Interviewer: A phenylalanine on one of the target's loops meets several binder side chains at once. Which proteins are we looking at?

Designer: The target is a large polyvalent protein-associated domain-containing protein from the Microgenomates group, possibly just one domain of it, and the binder is a nanobody. Every structure and outcome here comes from computation, with nothing measured.

Interviewer: Here are the sequences, each numbered straight through without antibody numbering.

Target: MAKGKRKSKFDKARDKAHRFYFNKWRGNEKTTPAFGQKIRVTRSGWNHLINPYHKRTKVEQARRFEVLPLARKLLEEAQTFQEHRKDNFGHYFAFVGYVGGRKIKVVVRSKTFHGQKFFFSVMIVL

Starting nanobody: QVQLVESGGGLVQPGRSLRLSCAASGYTYIINLMAWYRQAPGKQRELVASILSSGYTEYADSVKGRFTISRDNGKNTVYLQMNSLKPEDTAVYYCNVRFRDYWGQGTQVTVSS

Folding the sequences together gives this model.
Amino acid sequence: MAKGKRKSKFDKARDKAHRFYFNKWRGNEKTTPAFGQKIRVTRSGWNHLINPYHKRTKVEQARRFEVLPLARKLLEEAQTFQEHRKDNFGHYFAFVGYVGGRKIKVVVRSKTFHGQKFFFSVMIVL
Amino acid sequence: QVQLVESGGGLVQPGRSLRLSCAASGYTYIINLMAWYRQAPGKQRELVASILSSGYTEYADSVKGRFTISRDNGKNTVYLQMNSLKPEDTAVYYCNVRFRDYWGQGTQVTVSS
């Protein structure tokens, strides 16, 4: 049997996003203008990003992986969020902006309105 | 360039009411989040209430039911109606636009017999 099969484009995008998320971003969060606090990047946020319950195609998921560094940039630069929603599980704040030639939406969540903020998701907006 | 001017503080007896105002100037857009904080001597500054331009409000547990935050988006002015005042409400009250570390000079509220 031949050894050393190549990684797919999806696998390469996932692996690059995983290295960025855990090695570059998590533990290196900066205080953000929108909240005056660091938005924490956690394993729970990664698990949510990759959760199969979302039922995304590999192409859609790879695009989210590719823009993950832009999500960091948007959160570090944005002066305010554009959308706010509350449900039984907490608060959700959506940042919508044009970064790196892409319009993206980044969702941040917290248990209480003024409590600690956590990265929750990113998507491309068309 | 944002300037915050608080007013409406004073000395009142327990059970009375005061209305605080804060006008924010130096901008051309509606400020999204406006808030009231307070600081009593020897204590940390604490959130009292906040309000979004959408009208969504949050309150500290200690003031729920007694205080009402409101705003005039056209004037970027936030108000705090303080009813049933208690000695524990004695503090300097500051208004804040949460997205910047800008604070006014504060207005003193003293609740004492």

How do they meet?

Designer: That phenylalanine is target F113, touched by binder L33, L52, Y56 and E58. Binder L52 also reaches target F81 and H84, and Y56 reaches H84 and H91 on the target's strands. Target H114 rests against framework L47 and hydrogen-bonds to binder S50. Binder N32 and R100 hydrogen-bond to target T80 and Q79 respectively, while binder F99 lies against target A34.

Interviewer: The first step is I30→P, in CDR1. What happens?

Designer: It is predicted to be tolerated, with no real gain, and is not kept. Isoleucine has no steady contact, and proline only grazes target T80, though binder Y29 picks up target Q79 and binder N32 picks up target F81.

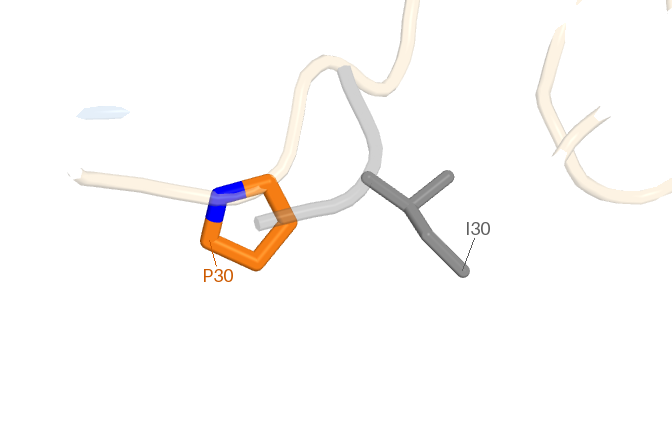
I30→P with the old binder laid onto the new pose, old side chain gray and new orange; target residues, blue in close-ups, are too distant to draw. Each close-up shows one of several predicted models, with close polar atoms joined by dashes; some don't hold up in repeat predictions, and the text doesn't count them.

Interviewer: And E58→I, in CDR2?

Designer: Predicted binding is much weaker. Glutamate lies against target F113, and with isoleucine the complex cannot be placed reliably. Isoleucine branches near the backbone and has no charge, so either shape or polarity could be responsible.

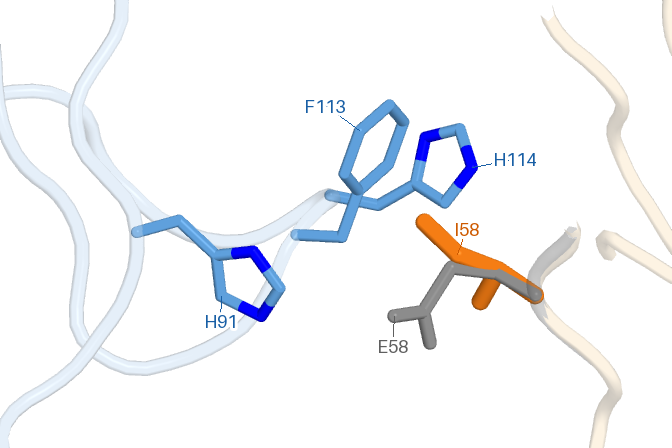
E58→I laid onto the earlier pose, with target H91, F113 and H114.

Interviewer: What about D101→R, in CDR3?

Designer: It comes out far ahead in the prediction and becomes the working design. Aspartate has no steady contact, and arginine just brushes target P33, but binder F99 gains target F113 and binder N32 gains target F81. The charge reversal may help CDR3 settle, since the arginine's own contact seems too slight to explain the gain.

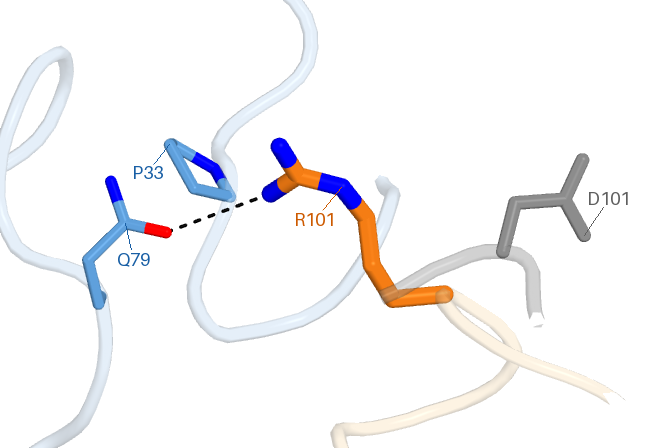
D101→R, with target P33 and Q79.

Interviewer: Next is I30→P + F99→Y, spanning CDR1 and CDR3.

Designer: The pair ranks far lower. Position 30 makes no steady contact either way. Binder F99 now sits among target F35, F81, F113 and H114, and tyrosine retains only F35. Its hydroxyl may fit poorly in that aromatic pocket, though this step cannot separate the mutations.

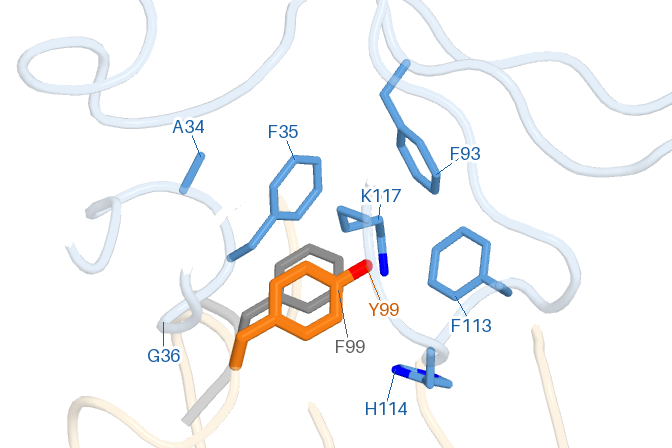
F99→Y, with target residues including F35, F113 and H114.

Interviewer: How does Y29→F fare, in CDR1?

Designer: Predicted binding is about the same, so the working design stands. Neither ring touches the target steadily. Binder Y56 gains target K86, and binder R98 bonds to the backbone of target Q79, without evident benefit.

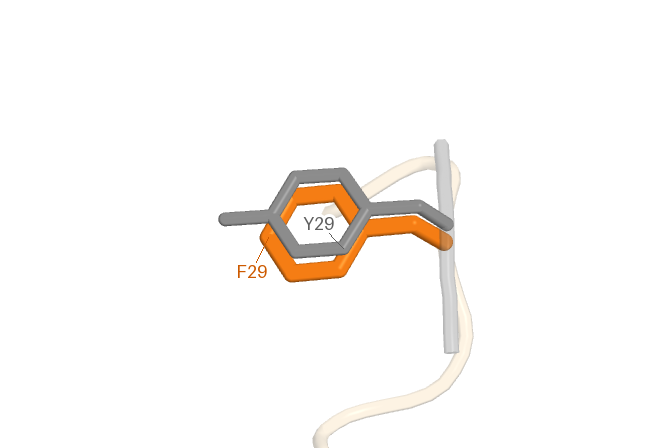
Y29→F, with no target residue near enough to draw.

Interviewer: And Y56→V, in CDR2?

Designer: That is predicted to be very damaging. Tyrosine spans target H84, H91 and F113, and the valine variant has no dependable placement. A short, branched side chain probably cannot bridge those rings.

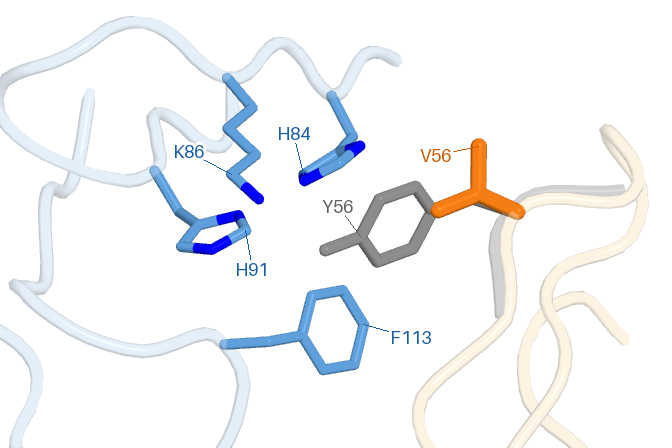
Y56→V laid onto the earlier pose, with target H84, K86, H91 and F113.

Interviewer: What about L33→K + Y56→F, across CDR1 and CDR2?

Designer: It falls far behind in the prediction. Both original residues touch target F113, and the variant's position is uncertain. Lysine brings charge to a greasy contact, while phenylalanine keeps the ring but loses the hydroxyl. Either could matter.

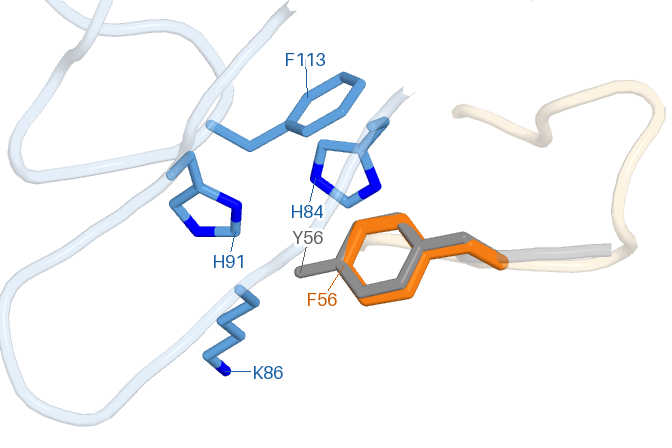
Y56→F laid onto the earlier pose, with target H84, K86, H91 and F113.

Interviewer: Then R98→T, in CDR3?

Designer: Predicted binding is stronger, and the mutation joins D101→R in the working design. Arginine's hydrogen bond to target Q79 gives way to threonine resting against target A34. Binder R101 now leans on target P33 and bonds to its backbone, so the smaller residue may let the loops sit closer.

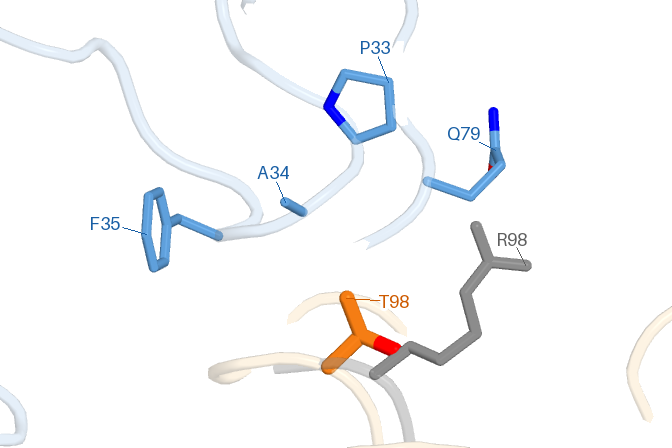
R98→T, with target P33, A34, F35 and Q79.

Interviewer: What does F99→Y do alone?

Designer: It ranks far lower. Phenylalanine touches target F35, F81, F113, H114 and now K117, whereas tyrosine reaches only A34 and F35. Binder N32 also loses target F81, T98 loses A34, and R101 loses its bond to P33. The added hydroxyl alone appears enough to unseat the ring and disturb its neighbors.

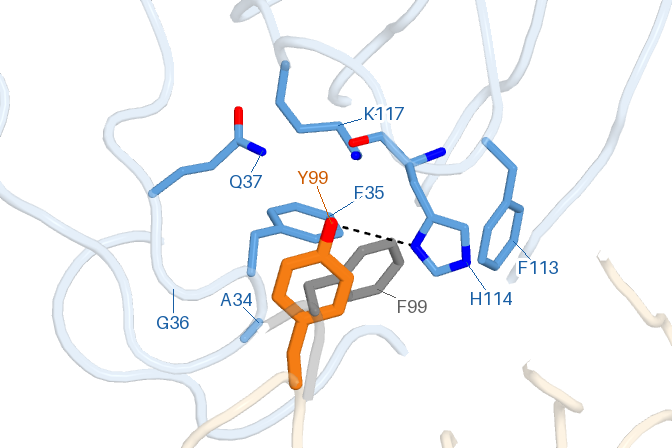
F99→Y, with target residues including A34, F35 and F113.

Interviewer: And F99→V?

Designer: Predicted binding is far weaker, with no trustworthy arrangement of the complex. Valine is hydrophobic but probably too small to cover the span from target F35 to F113.

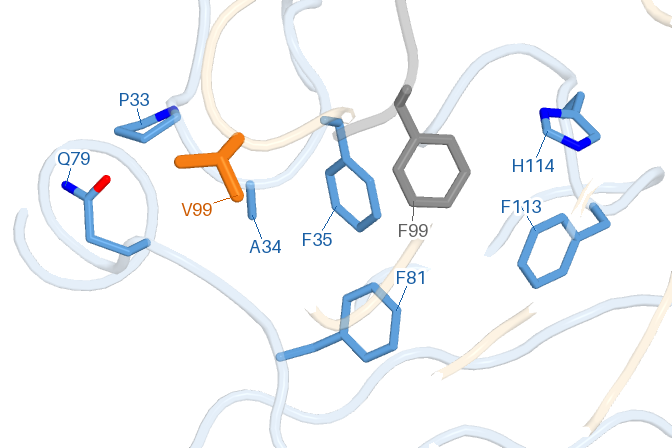
F99→V laid onto the earlier pose, with target residues including F35, F81 and F113.

Interviewer: Y29→F returns, now with T98 in place.

Designer: It comes out level in the prediction and is set aside. Neither residue makes a steady contact, so the hydroxyl seems to matter little here.

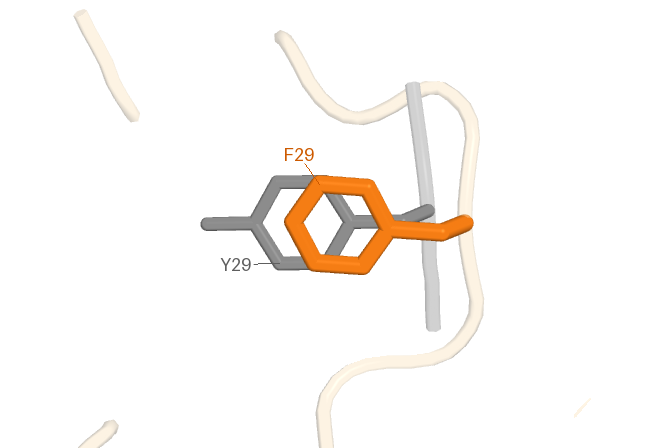
Y29→F, with no target residue in drawing range.

Interviewer: What about F99→I?

Designer: It is predicted to be severely damaging, and the binder cannot be positioned with confidence. Isoleucine is greasy but lacks a flat face for the target's rings. Taken with tyrosine and valine, this suggests the pocket needs both an aromatic shape and a nonpolar tip.

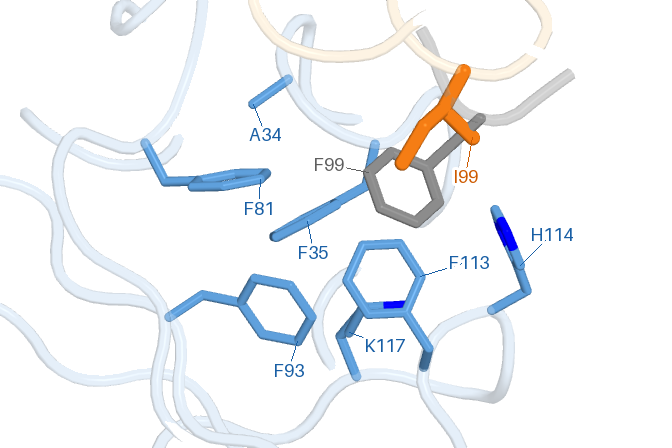
F99→I, with target residues including F35, F81, F93 and F113.

Interviewer: Now Y29→F + I30→P, together in CDR1.

Designer: The pair ranks higher, and both enter the working design. Previously without steady contacts, position 29 now lies against target Q79 and position 30 skims T80. Binder N32 loses its bond to target T80, while binder R100 gains a backbone-to-backbone hydrogen bond with target F35. Proline may stiffen the loop and present the ring. Neither helped alone, although proline was tried singly only on the starting design.

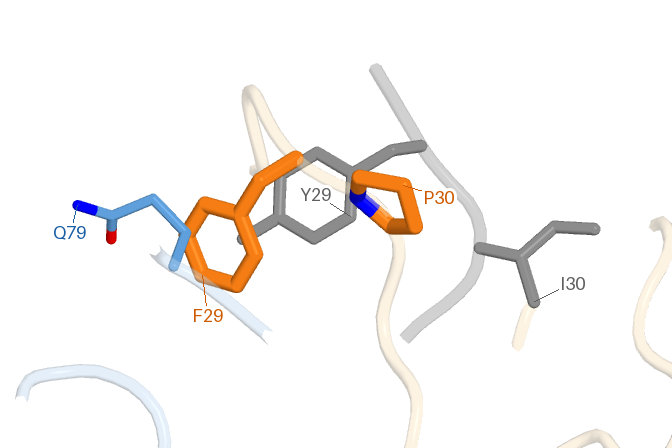
Y29→F + I30→P with the old binder laid onto the new pose, showing target Q79.

Interviewer: And L33→T + S50→N, in CDR1 and CDR2?

Designer: Predicted binding is much weaker. Leucine covers target F113 and serine bonds to target H114, but the variant finds no reliable fit. Threonine offers less greasy surface and asparagine needs more room, so the cause could lie with either.

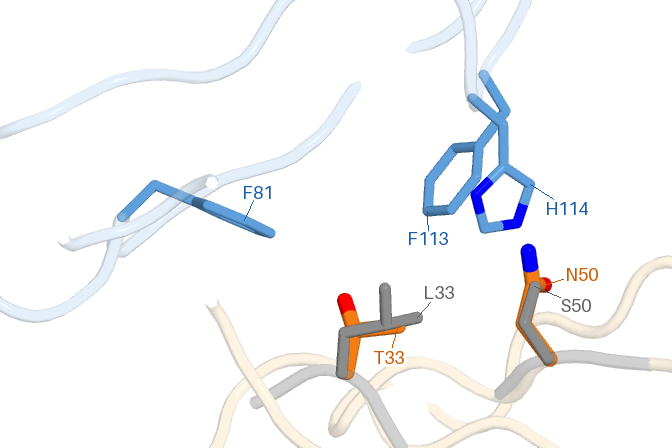
L33→T + S50→N laid onto the earlier pose, with target F81, F113 and H114.

Interviewer: How about S50→D + L52→Y, both in CDR2?

Designer: They come out far behind in the prediction, leaving the placement uncertain. Aspartate puts a charge where serine bonds to target H114, and tyrosine adds bulk where leucine fits among target F81, H84 and F113. Crowding is plausible, but neither mutation is isolated.

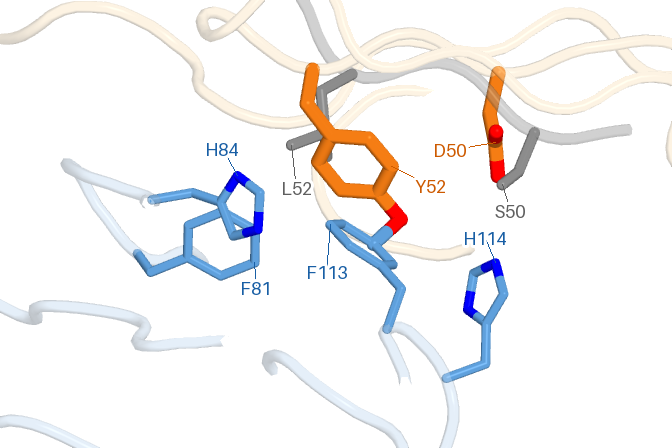
S50→D + L52→Y, with target F81, H84, F113 and H114.

Interviewer: What does T98→V do?

Designer: It ranks far lower. Valine still touches target A34, but binder F99 loses target K117, and binder R100 loses its backbone bond with target F35. The side chains are nearly the same size, so threonine's hydroxyl may support the shape of CDR3, though the contacts don't show how.

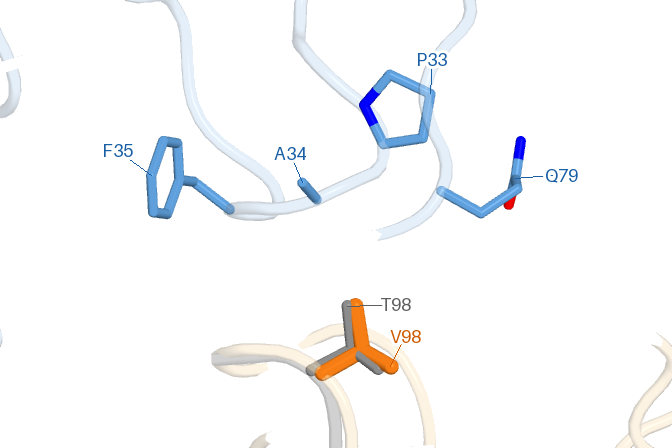
T98→V, with target P33, A34, F35 and Q79.

Interviewer: Next, Y56→H + R100→D, in CDR2 and CDR3.

Designer: Together they are predicted to be very damaging. Histidine keeps target H84 and F113 but loses H91. Aspartate preserves the backbone bond with target F35, touches G36 and bonds to Q37, while binder Y37 gains a bond to target H114. The smaller ring or the charge reversal may outweigh those additions; the contacts alone don't explain so large a drop.

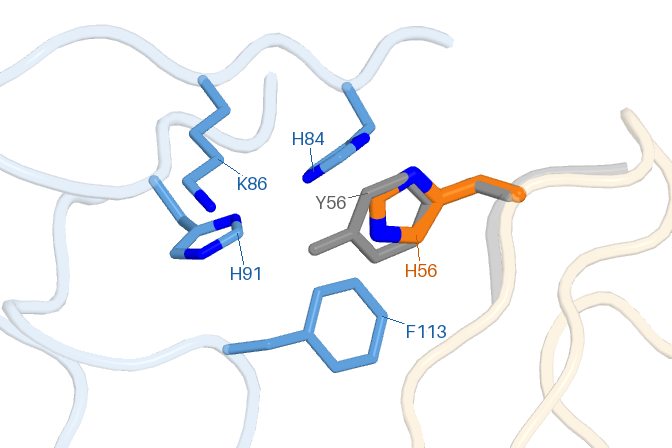
Y56→H, with target H84, K86, H91 and F113.

Interviewer: And F29→W + T98→E, in CDR1 and CDR3?

Designer: Predicted binding is far weaker. Tryptophan keeps the contact with target Q79, while glutamate trades threonine's seat on target A34 for glancing contacts with A34, Q79 and T80. Binder F99 loses target K117, and binder R100 and R101 lose their bonds to the target backbone. The resemblance to T98→V points toward position 98, without clearing tryptophan.

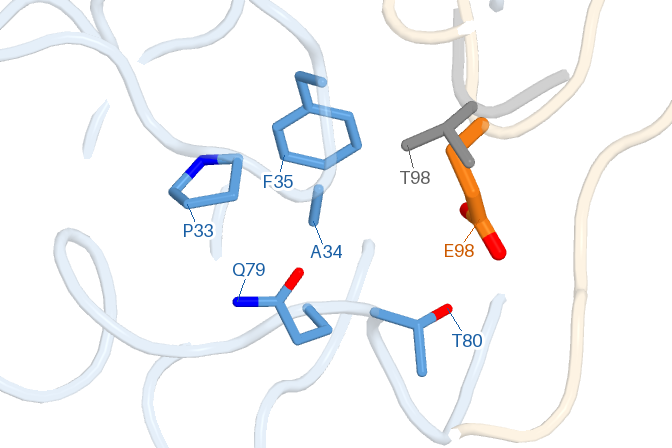
T98→E, with target P33, A34, F35, Q79 and T80.

Interviewer: What about N32→V + E58→M, in CDR1 and CDR2?

Designer: That ranks far lower, with no dependable model of the complex. Asparagine lies against target F81 and bonds to its backbone, which valine's side chain cannot do. Methionine replaces the glutamate beside target F113, removing the charge as isoleucine did. Either loss may contribute.

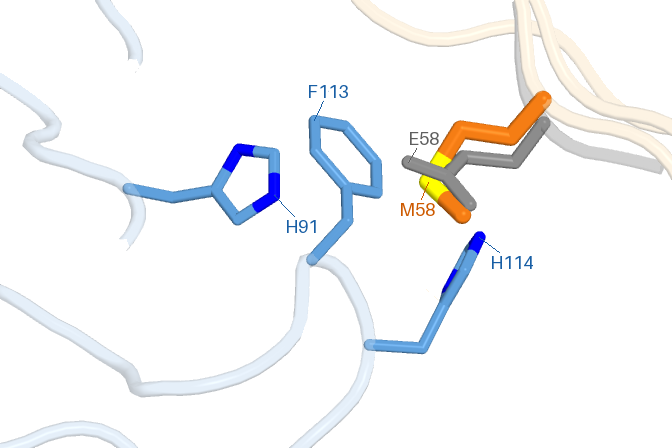
E58→M laid onto the earlier pose, with target H91, F113 and H114.

Interviewer: Which design is best overall?

Designer: The one carrying Y29→F + I30→P + R98→T + D101→R. It ranks far higher than the start, and its interface is predicted with confidence.

Final nanobody: QVQLVESGGGLVQPGRSLRLSCAASGYTFPINLMAWYRQAPGKQRELVASILSSGYTEYADSVKGRFTISRDNGKNTVYLQMNSLKPEDTAVYYCNVTFRRYWGQGTQVTVSS

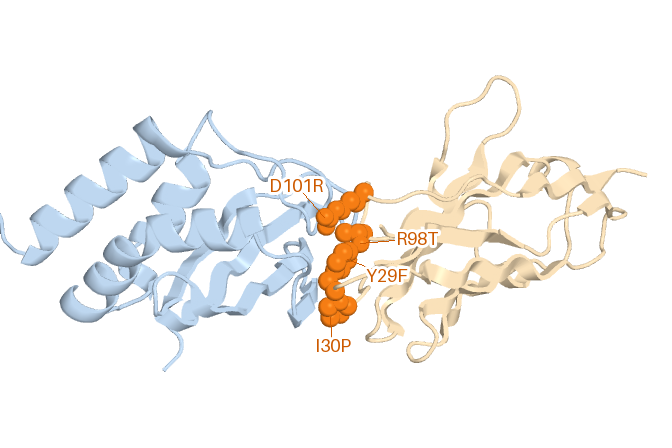
The final complex, target pale blue and binder pale orange, with side chains that differ from the start as orange spheres.

Interviewer: So what does this target want from a binder?

Designer: The predictions favor phenylalanine at binder position 99, finally nestled among target F35, F81, F93, F113, H114 and K117, and tyrosine at 56 across target H84, H91 and F113. They favor keeping binder E58, L33 and L52 around target F113, small polar S50 at target H114, and N32 at the backbone of target F81, although the last four were changed only in pairs.

Along the target loop from P33 to G36, they favor small, hydroxyl-bearing threonine at binder position 98, a backbone hydrogen bond from 100, and arginine at 101, which also bonds to target Q79. Binder F29 and P30 are favored together beside Q79.

The changes to avoid, by these predictions, are a hydroxyl or an aliphatic side chain at 99, shrinking 56 to valine, and putting greasy residues in place of E58 or T98. Extra hydrogen bonds alone do not ensure stronger predicted binding.